Biochemist: What surface does the binder cover on this metal-binding protein from Alphaproteobacteria?

Structural biologist: Mostly loops and a short helical stretch, with charged side chains beside hydrophobic patches. Structures and binding outcomes alike are computed here, not measured.

Biochemist: The target reads: MIRTTLAAFLSLATPALAAEPVTIWRSPGCGCCDAYADYLKNEGFDVTVIDDRNFDRRSVEMGVPERGIGCHLAMIDGYVVSGLVPSDIIERLLEERPDITGITLPGMPANAPGMAPQKTGSLRTYSFGPDGVEVYADE

The starting design, a 67-residue helical minibinder, reads: DDEERLERILRRIAAEAGFNEGEYHILKYIVLRELEKRGLSLTEENITAIARRIAPELAAERRARQQ

Computed backbone of the complex, before any changes:
């Protein structure tokens, strides 16, 4: 190509012209889940929320380690994103597209988005997939 | 009623442990998995016994992770 495509590199610099769809499954009445959905909307995602009292079972069926279950479950462009994962880490995931099933932030840490307006301090997220579980980000 | 009993008991134990919503769901999944694995019914006795064993382990793991 010739390449080329310089203009093409700009297309690879893919600022999402359309909002990236996110599907969230959560327990009905989860307040932090509502705050997190708003957080992602403000970050430019197109969020759909589905009430699922059994999202915890769905999480494990989708590969989330049981000790890594968060307060909700999301799907973003084929990746499982469990828990209150900061948007910059989600964007890194979508940019790098590693060969994993997904990432999780276990539990509901007080310094995570949704619990706070923005992430504070460090949060440890884990990747999971056929090759096991590893630290994905610690920031 | 079985589901209501499960939730009532697990919410009580989670509250005693100071668990947030995410930790509640970890506890719930593990308790249900253990009941199913052992073929135990959802009686208050069975739910409570398993949950009281698991909850301290989860609390300790959270504290260690926050170090």
């Amino acid at each position: 190509m010739i390449r080329t495509t310089l203009a093409a590199f700009l297309s690879l610099a893919t600022p999402a012209l359309a909002a990236e769809p996110v599907t969230i499954w959560r327990s009905p009445g989860c307040g932090c889940c509502d705050a997190y959905a708003d957080y992602l909307k403000n970050e430019g995602f197109d969020v759909t929320v589905i009430d699922d009292r059994n999202f915890d079972r769905r999480s494990v069926e989708m590969g989330v380690p049981e000790r890594g279950i968060g307060c909700h479950l999301a799907m973003i462009d084929g990746y499982v994103v469990s828990g209150l994962v900061p948007s910059d880490i989600i964007e890194r995931l979508l940019e790098e597209r590693p060969d994993i099933t997904g990432i999780t932030l276990p539990g509901m840490p007080a310094n995570a988005p949704g619990m706070a307006p923005q992430k504070t301090g460090s949060l440890r997220t884990y990747s999971f997939g056929p090759d096991g579980v590893e630290v994905y980000a610690d920031e | 009623d079985d589901e209501e009993r499960l939730e009532r008991i697990l919410r009580r134990i989670a509250a005693e442990a100071g668990f947030n919503e995410g930790e509640y769901h970890i506890l719930k999944y593990i308790v249900l998995r253990e009941l199913e694995k052992r073929g135990l019914s959802l009686t208050e006795e069975n739910i409570t016994a398993i949950a009281r064993r698991i909850a301290p382990e989860l609390a300790a793991e959270r504290r260690a992770r926050q170090q």

Is E3N/E23M predicted to improve on it?

Structural biologist: No, it's a step backward. The binder's Glu3, in helix 1, loses its salt bridge to the target's Arg53, and Glu23, in helix 2, its faint touch on Gly107. Neither replacement finds a steady partner, and the binder shifts. I can't separate the swaps.

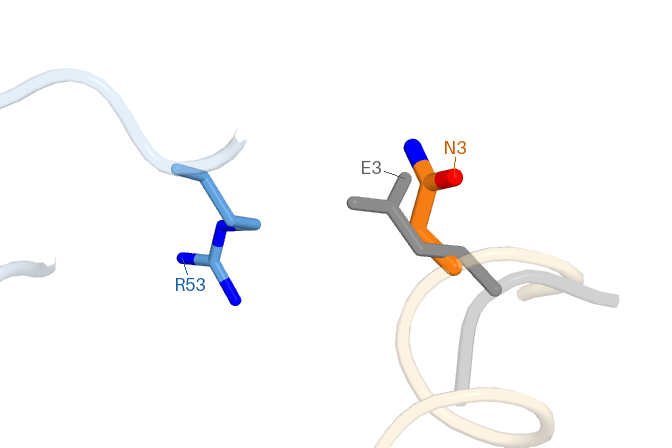
E3N beside the target's Arg53, with the old side chain gray, the new one orange and target residues blue. Here and below, any dashes link polar atoms that lie close in one sampled model; the text counts only contacts that most of the models share.

Biochemist: How is predicted binding affected by H25Y, in helix 2?

Structural biologist: Negatively. Histidine hydrogen-bonds to the target's Ser27 and Asp56 and rests against Phe55. Tyrosine keeps these neighbors but drops the bond to Asp56, perhaps because its longer reach misplaces the donor.

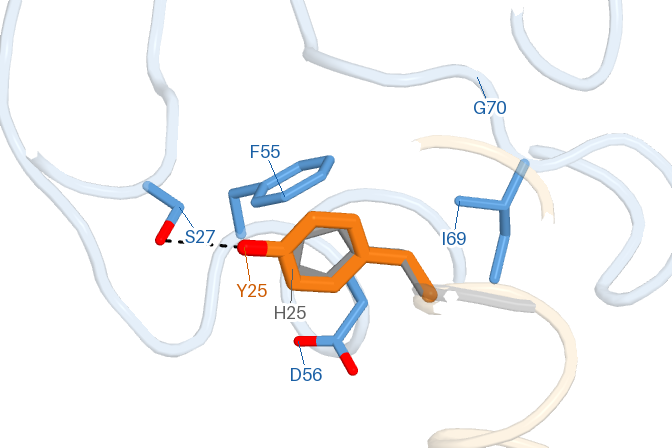
H25Y among the target's Ser27, Phe55, Asp56, Ile69 and Gly70.

Biochemist: What is the expected outcome of E36K, further along that helix?

Structural biologist: Probably much diminished binding, with no reliable placement of the binder. The glutamate only grazes the target's Arg57, but lysine there may bring charge repulsion.

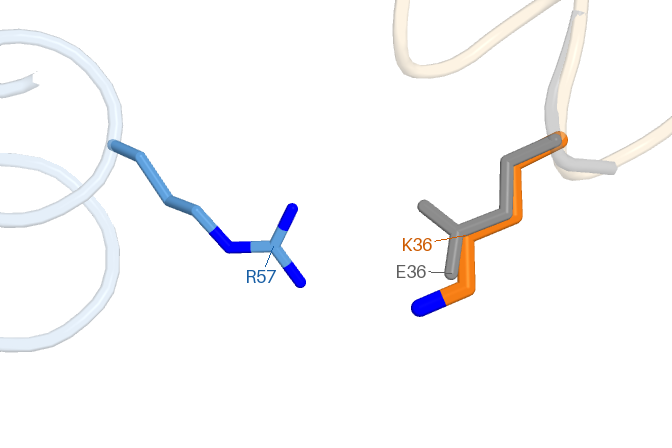
E36K, overlaid on the earlier pose, near the target's Arg57.

Biochemist: Does K28I, also in helix 2, weaken or strengthen the modelled grip?

Structural biologist: Weakens it sharply, leaving the pose uncertain. Lysine forms a salt bridge with the target's Asp56 and a hydrogen bond to Arg53's backbone. Isoleucine's side chain can do neither.

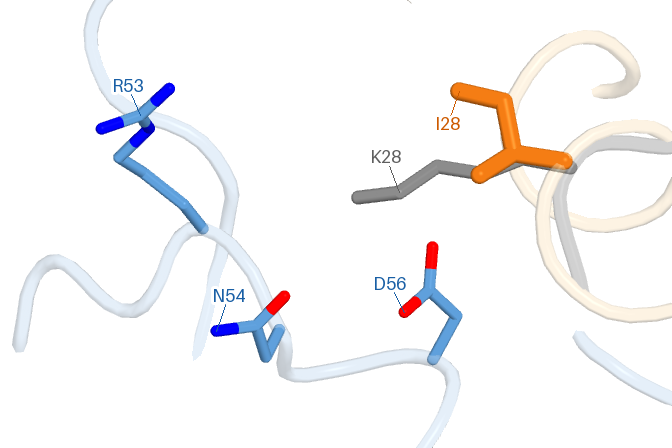
K28I, overlaid on the earlier pose, with the target's Arg53, Asn54 and Asp56.

Biochemist: Is E21W/K28R, both in helix 2, a predicted improvement?

Structural biologist: Yes, and it becomes the incumbent. Glu21 lies against the target's Cys71 and Met108; tryptophan also covers Ser27 and Cys30, plausibly suiting this uncharged patch better. Arg28 keeps the Asp56 bridge and hydrogen-bonds to Asn54 instead of Arg53. The binder's Glu36 now pairs with Arg57, and its Tyr29 reaches Asp56. Neither swap can claim the credit alone.

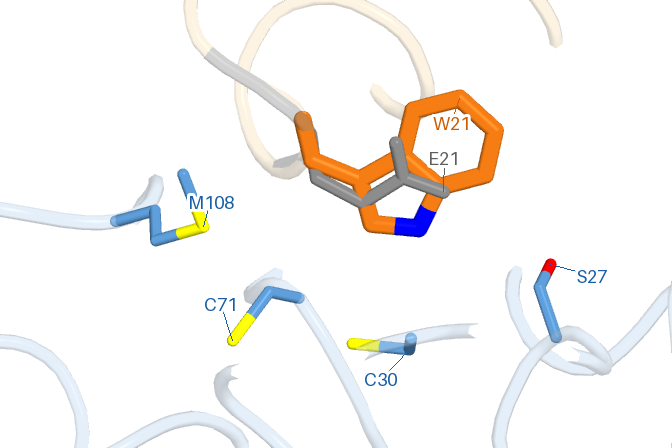
E21W against the target's Ser27, Cys30, Cys71 and Met108.

Biochemist: With those carried forward, how does E3L affect predicted binding?

Structural biologist: It doesn't, really. Glu3 now only skims the target's Arg53, so there is little to lose. Leucine leans on that arginine, but the binder's Arg28 also comes near it, possibly offsetting any gain. The incumbent stays.

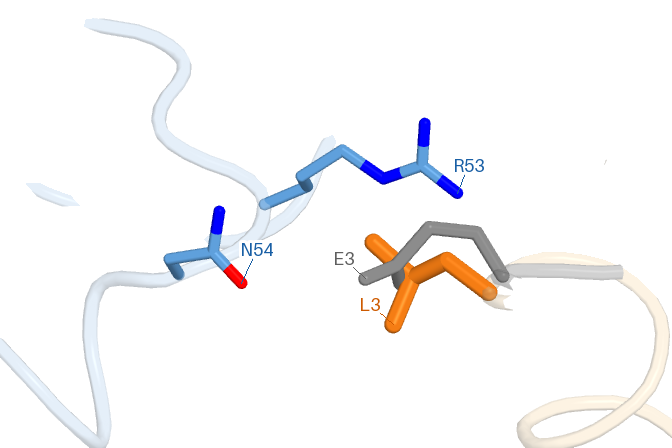
E3L with the target's Arg53 and Asn54.

Biochemist: What should we expect from E23D/L58H?

Structural biologist: Probably weaker binding. Leu58, in helix 3, lies against the target's Arg67, while neither histidine nor Asp23 holds a steady contact. The binder's His25 trades Asp56 for Cys71, and its Arg65 bonds to Arg67's backbone. The cause could lie with either swap.

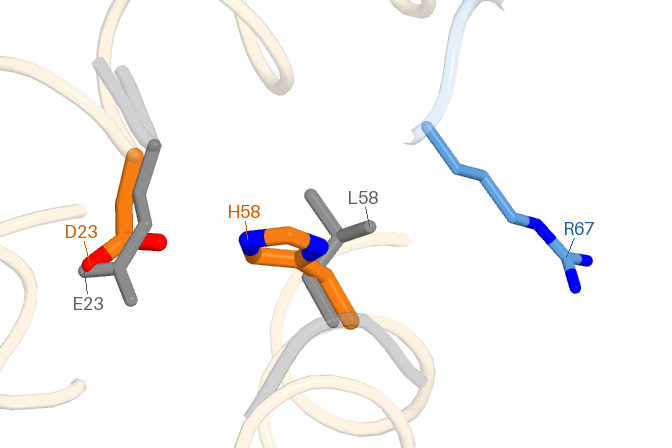
L58H, from E23D/L58H, beside the target's Arg67.

Biochemist: Does Y29G loosen or tighten the predicted hold?

Structural biologist: Loosens it greatly. From helix 2, tyrosine spans the target's Asp56, Arg57, Val60, Glu66 and Ile69. Glycine hardly reaches Asp56, and the binder moves, suggesting the ring anchors it.

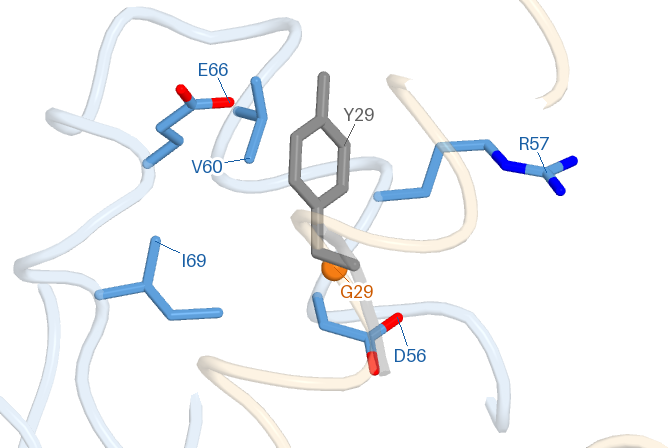
Y29G amid the target's Asp56, Arg57, Val60, Glu66 and Ile69.

Biochemist: Does Y29F/E36A beat the incumbent in the predictions?

Structural biologist: No, it falls behind. Phenylalanine keeps tyrosine's contacts, while alanine gives up the salt bridge to the target's Arg57. That loss is the likelier cause, though the missing hydroxyl may matter too.

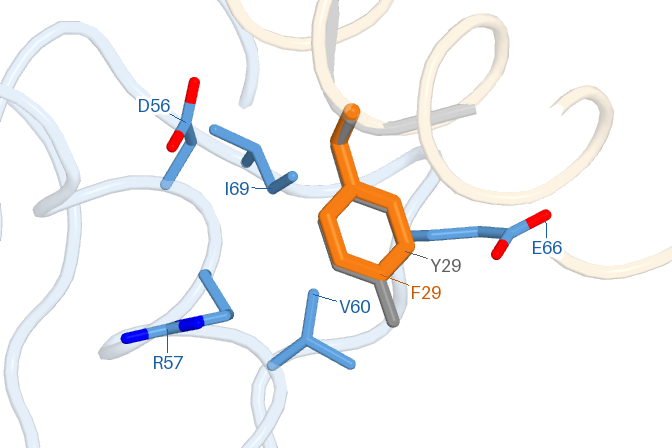
Y29F with the target's Asp56, Arg57, Val60, Glu66 and Ile69.

Biochemist: How does modelled binding respond to E57R, in helix 3?

Structural biologist: Hardly at all. The salt bridge to the target's Arg67 gives way to a glancing contact, and the binder's Ile30 leaves Arg67 too. That bridge seems dispensable.

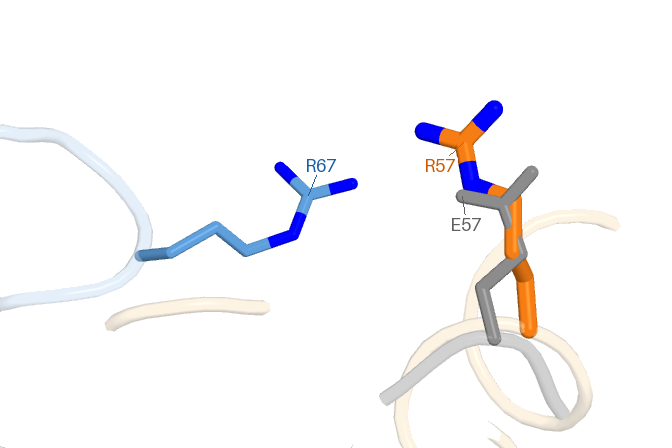
E57R near the target's Arg67.

Biochemist: What is the forecast for L32Q, in helix 2?

Structural biologist: Probably reduced binding. Leucine has no steady target partner, and glutamine merely brushes the target's Arg57, so the contacts don't explain it.

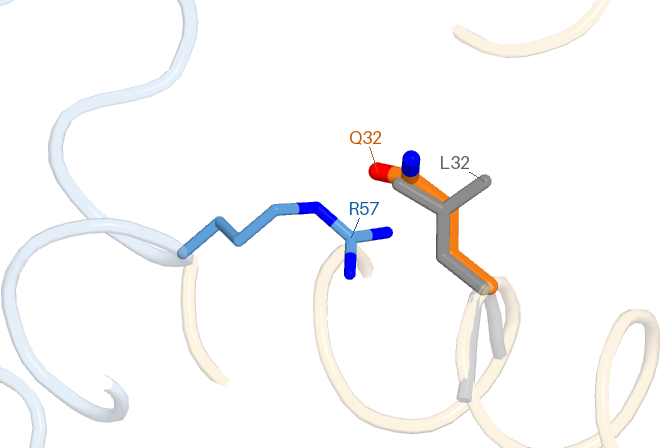
L32Q near the target's Arg57.

Biochemist: Is R33T/E36F expected to weaken or strengthen the grip?

Structural biologist: Weaken it severely; no trustworthy pose emerges. The swaps remove helix 2's salt bridges from Arg33 to the target's Glu66 and from Glu36 to Arg57. Either loss, or both, could be responsible.

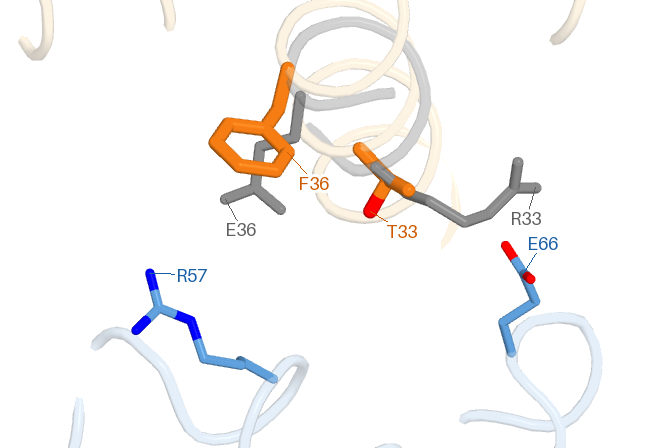
R33T/E36F with the target's Arg57 and Glu66.

Biochemist: Is E61K, in helix 3, a predicted step forward?

Structural biologist: No, a step back. Glutamate lies along the target's Arg67 and pairs with its charge. Lysine puts a positive charge close by, presumably repelling it.

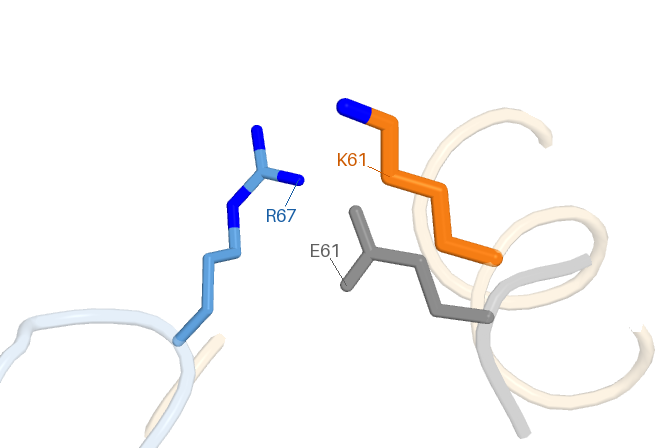
E61K beside the target's Arg67.

Biochemist: What does Y29P do to predicted binding?

Structural biologist: Harms it badly, and the binder finds no dependable position. Proline cannot fill the ring's place around the target's Val60 and Ile69, and may also kink helix 2.

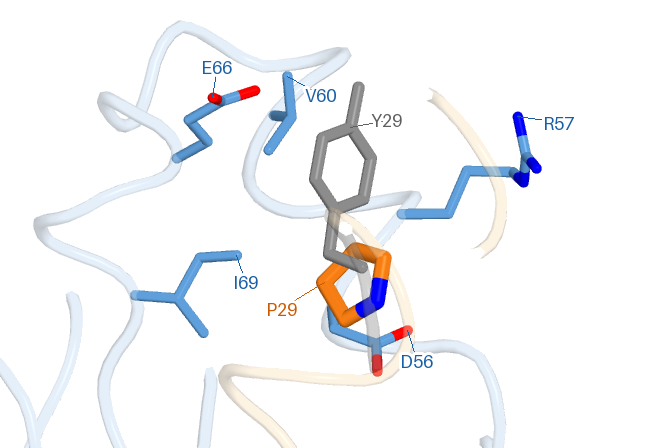
Y29P, overlaid on the earlier pose, with the target's Asp56, Arg57, Val60, Glu66 and Ile69.

Biochemist: What outcome is expected for E3D/R33Q?

Structural biologist: Probably diminished binding. Asp3 sits closer against the target's Arg53, but Gln33 abandons the Glu66 bridge and scarcely meets Arg57. The binder's His25 also loses Asp56, and its Ile26 loses Arg67. I suspect the broken bridge, though that swap isn't isolated.

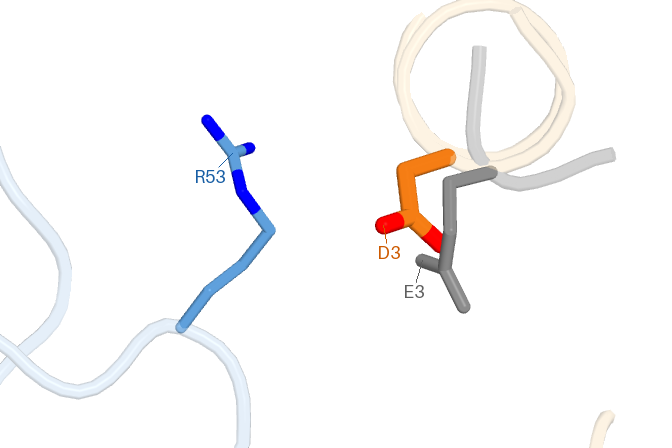
E3D beside the target's Arg53.

Biochemist: Does R28Y slacken or firm up the computed grip?

Structural biologist: Slackens it drastically. Tyrosine forfeits arginine's links to the target's Asn54 and Asp56, barely reaching the latter. The binder's His25 slips off Asp56 and its Trp21 off Ser27, although its Arg65 meets Tyr126. Together with K28I, this suggests position 28 needs a positive charge.

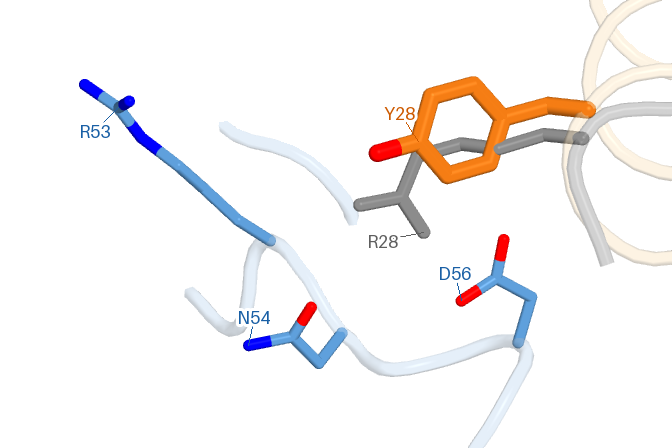
R28Y with the target's Arg53, Asn54 and Asp56.

Biochemist: Is E57D/E61L predicted to improve on the incumbent?

Structural biologist: No, it's on par, so the incumbent stands. Both salt bridges to the target's Arg67 go, though Leu61 still rests against it. The binder's His25 loses Asp56, while its Arg65 gains hydrogen bonds to Arg67 and Arg124, perhaps compensating. Position 61 may tolerate losing its charge better than reversing it.

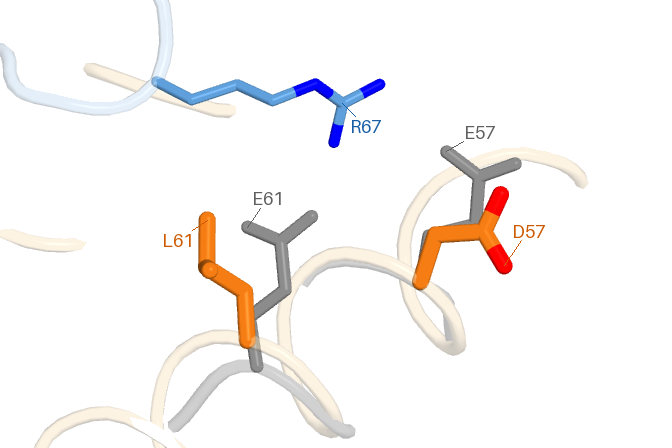
E57D/E61L around the target's Arg67.

Biochemist: How is predicted binding affected by R65A, late in helix 3?

Structural biologist: Positively, making this design the incumbent. Arginine just grazes the target's Tyr126, and alanine just grazes Arg124. The binder's Arg62, however, now settles on Pro106 and hydrogen-bonds to its backbone, while its Glu57 and Leu58 leave Arg67. The smaller side chain may let the helix reseat.

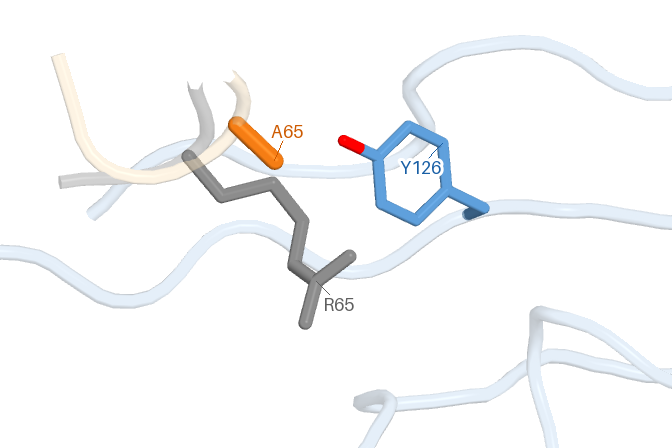
R65A near the target's Tyr126.

Biochemist: Which design is best overall?

Structural biologist: The one carrying E21W/K28R/R65A. Its predicted binding is far better than the start's, and its interface is modelled with confidence.

Its sequence is: DDEERLERILRRIAAEAGFNWGEYHILRYIVLRELEKRGLSLTEENITAIARRIAPELAAERRAAQQ

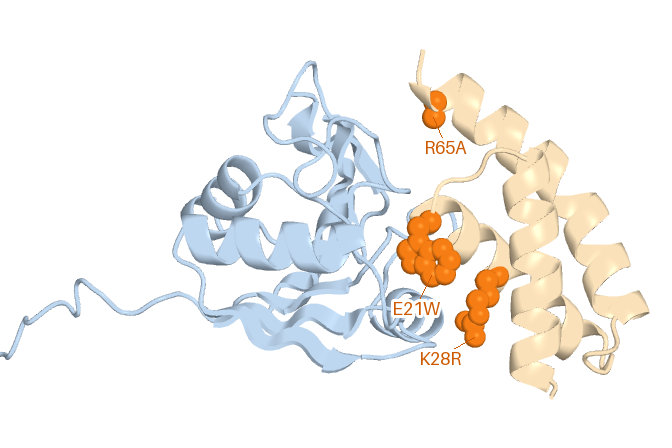
The final complex, with the target pale blue, the binder pale orange and side chains that differ from the start as orange spheres.

Biochemist: So what does this target want from a binder?

Structural biologist: The predictions favor an interface carried by helix 2. They favor an aromatic ring at binder position 29 over the target's Val60 and Ile69, with His25 and a positive residue at 28 facing Asp56. Arg28 works well alongside Trp21, which covers the target's Cys71 and Met108. The binder's Arg33 and Glu36 complement Glu66 and Arg57, although the Glu36 bridge isn't evident in the final model.

Around that core, the binder's Asn20 holds Met108, and its Ile26, Ile30 and Glu61 gather around Arg67. Alanine is favored over arginine at 65, with Arg62 reaching the target's Pro106. Binder positions 3 and 57 look more forgiving.

The predictions argue against glycine or proline at 29, uncharged residues at 28, tyrosine at 25, glutamine at 32, and lysine at 36 or 61, where it would face the target's arginines.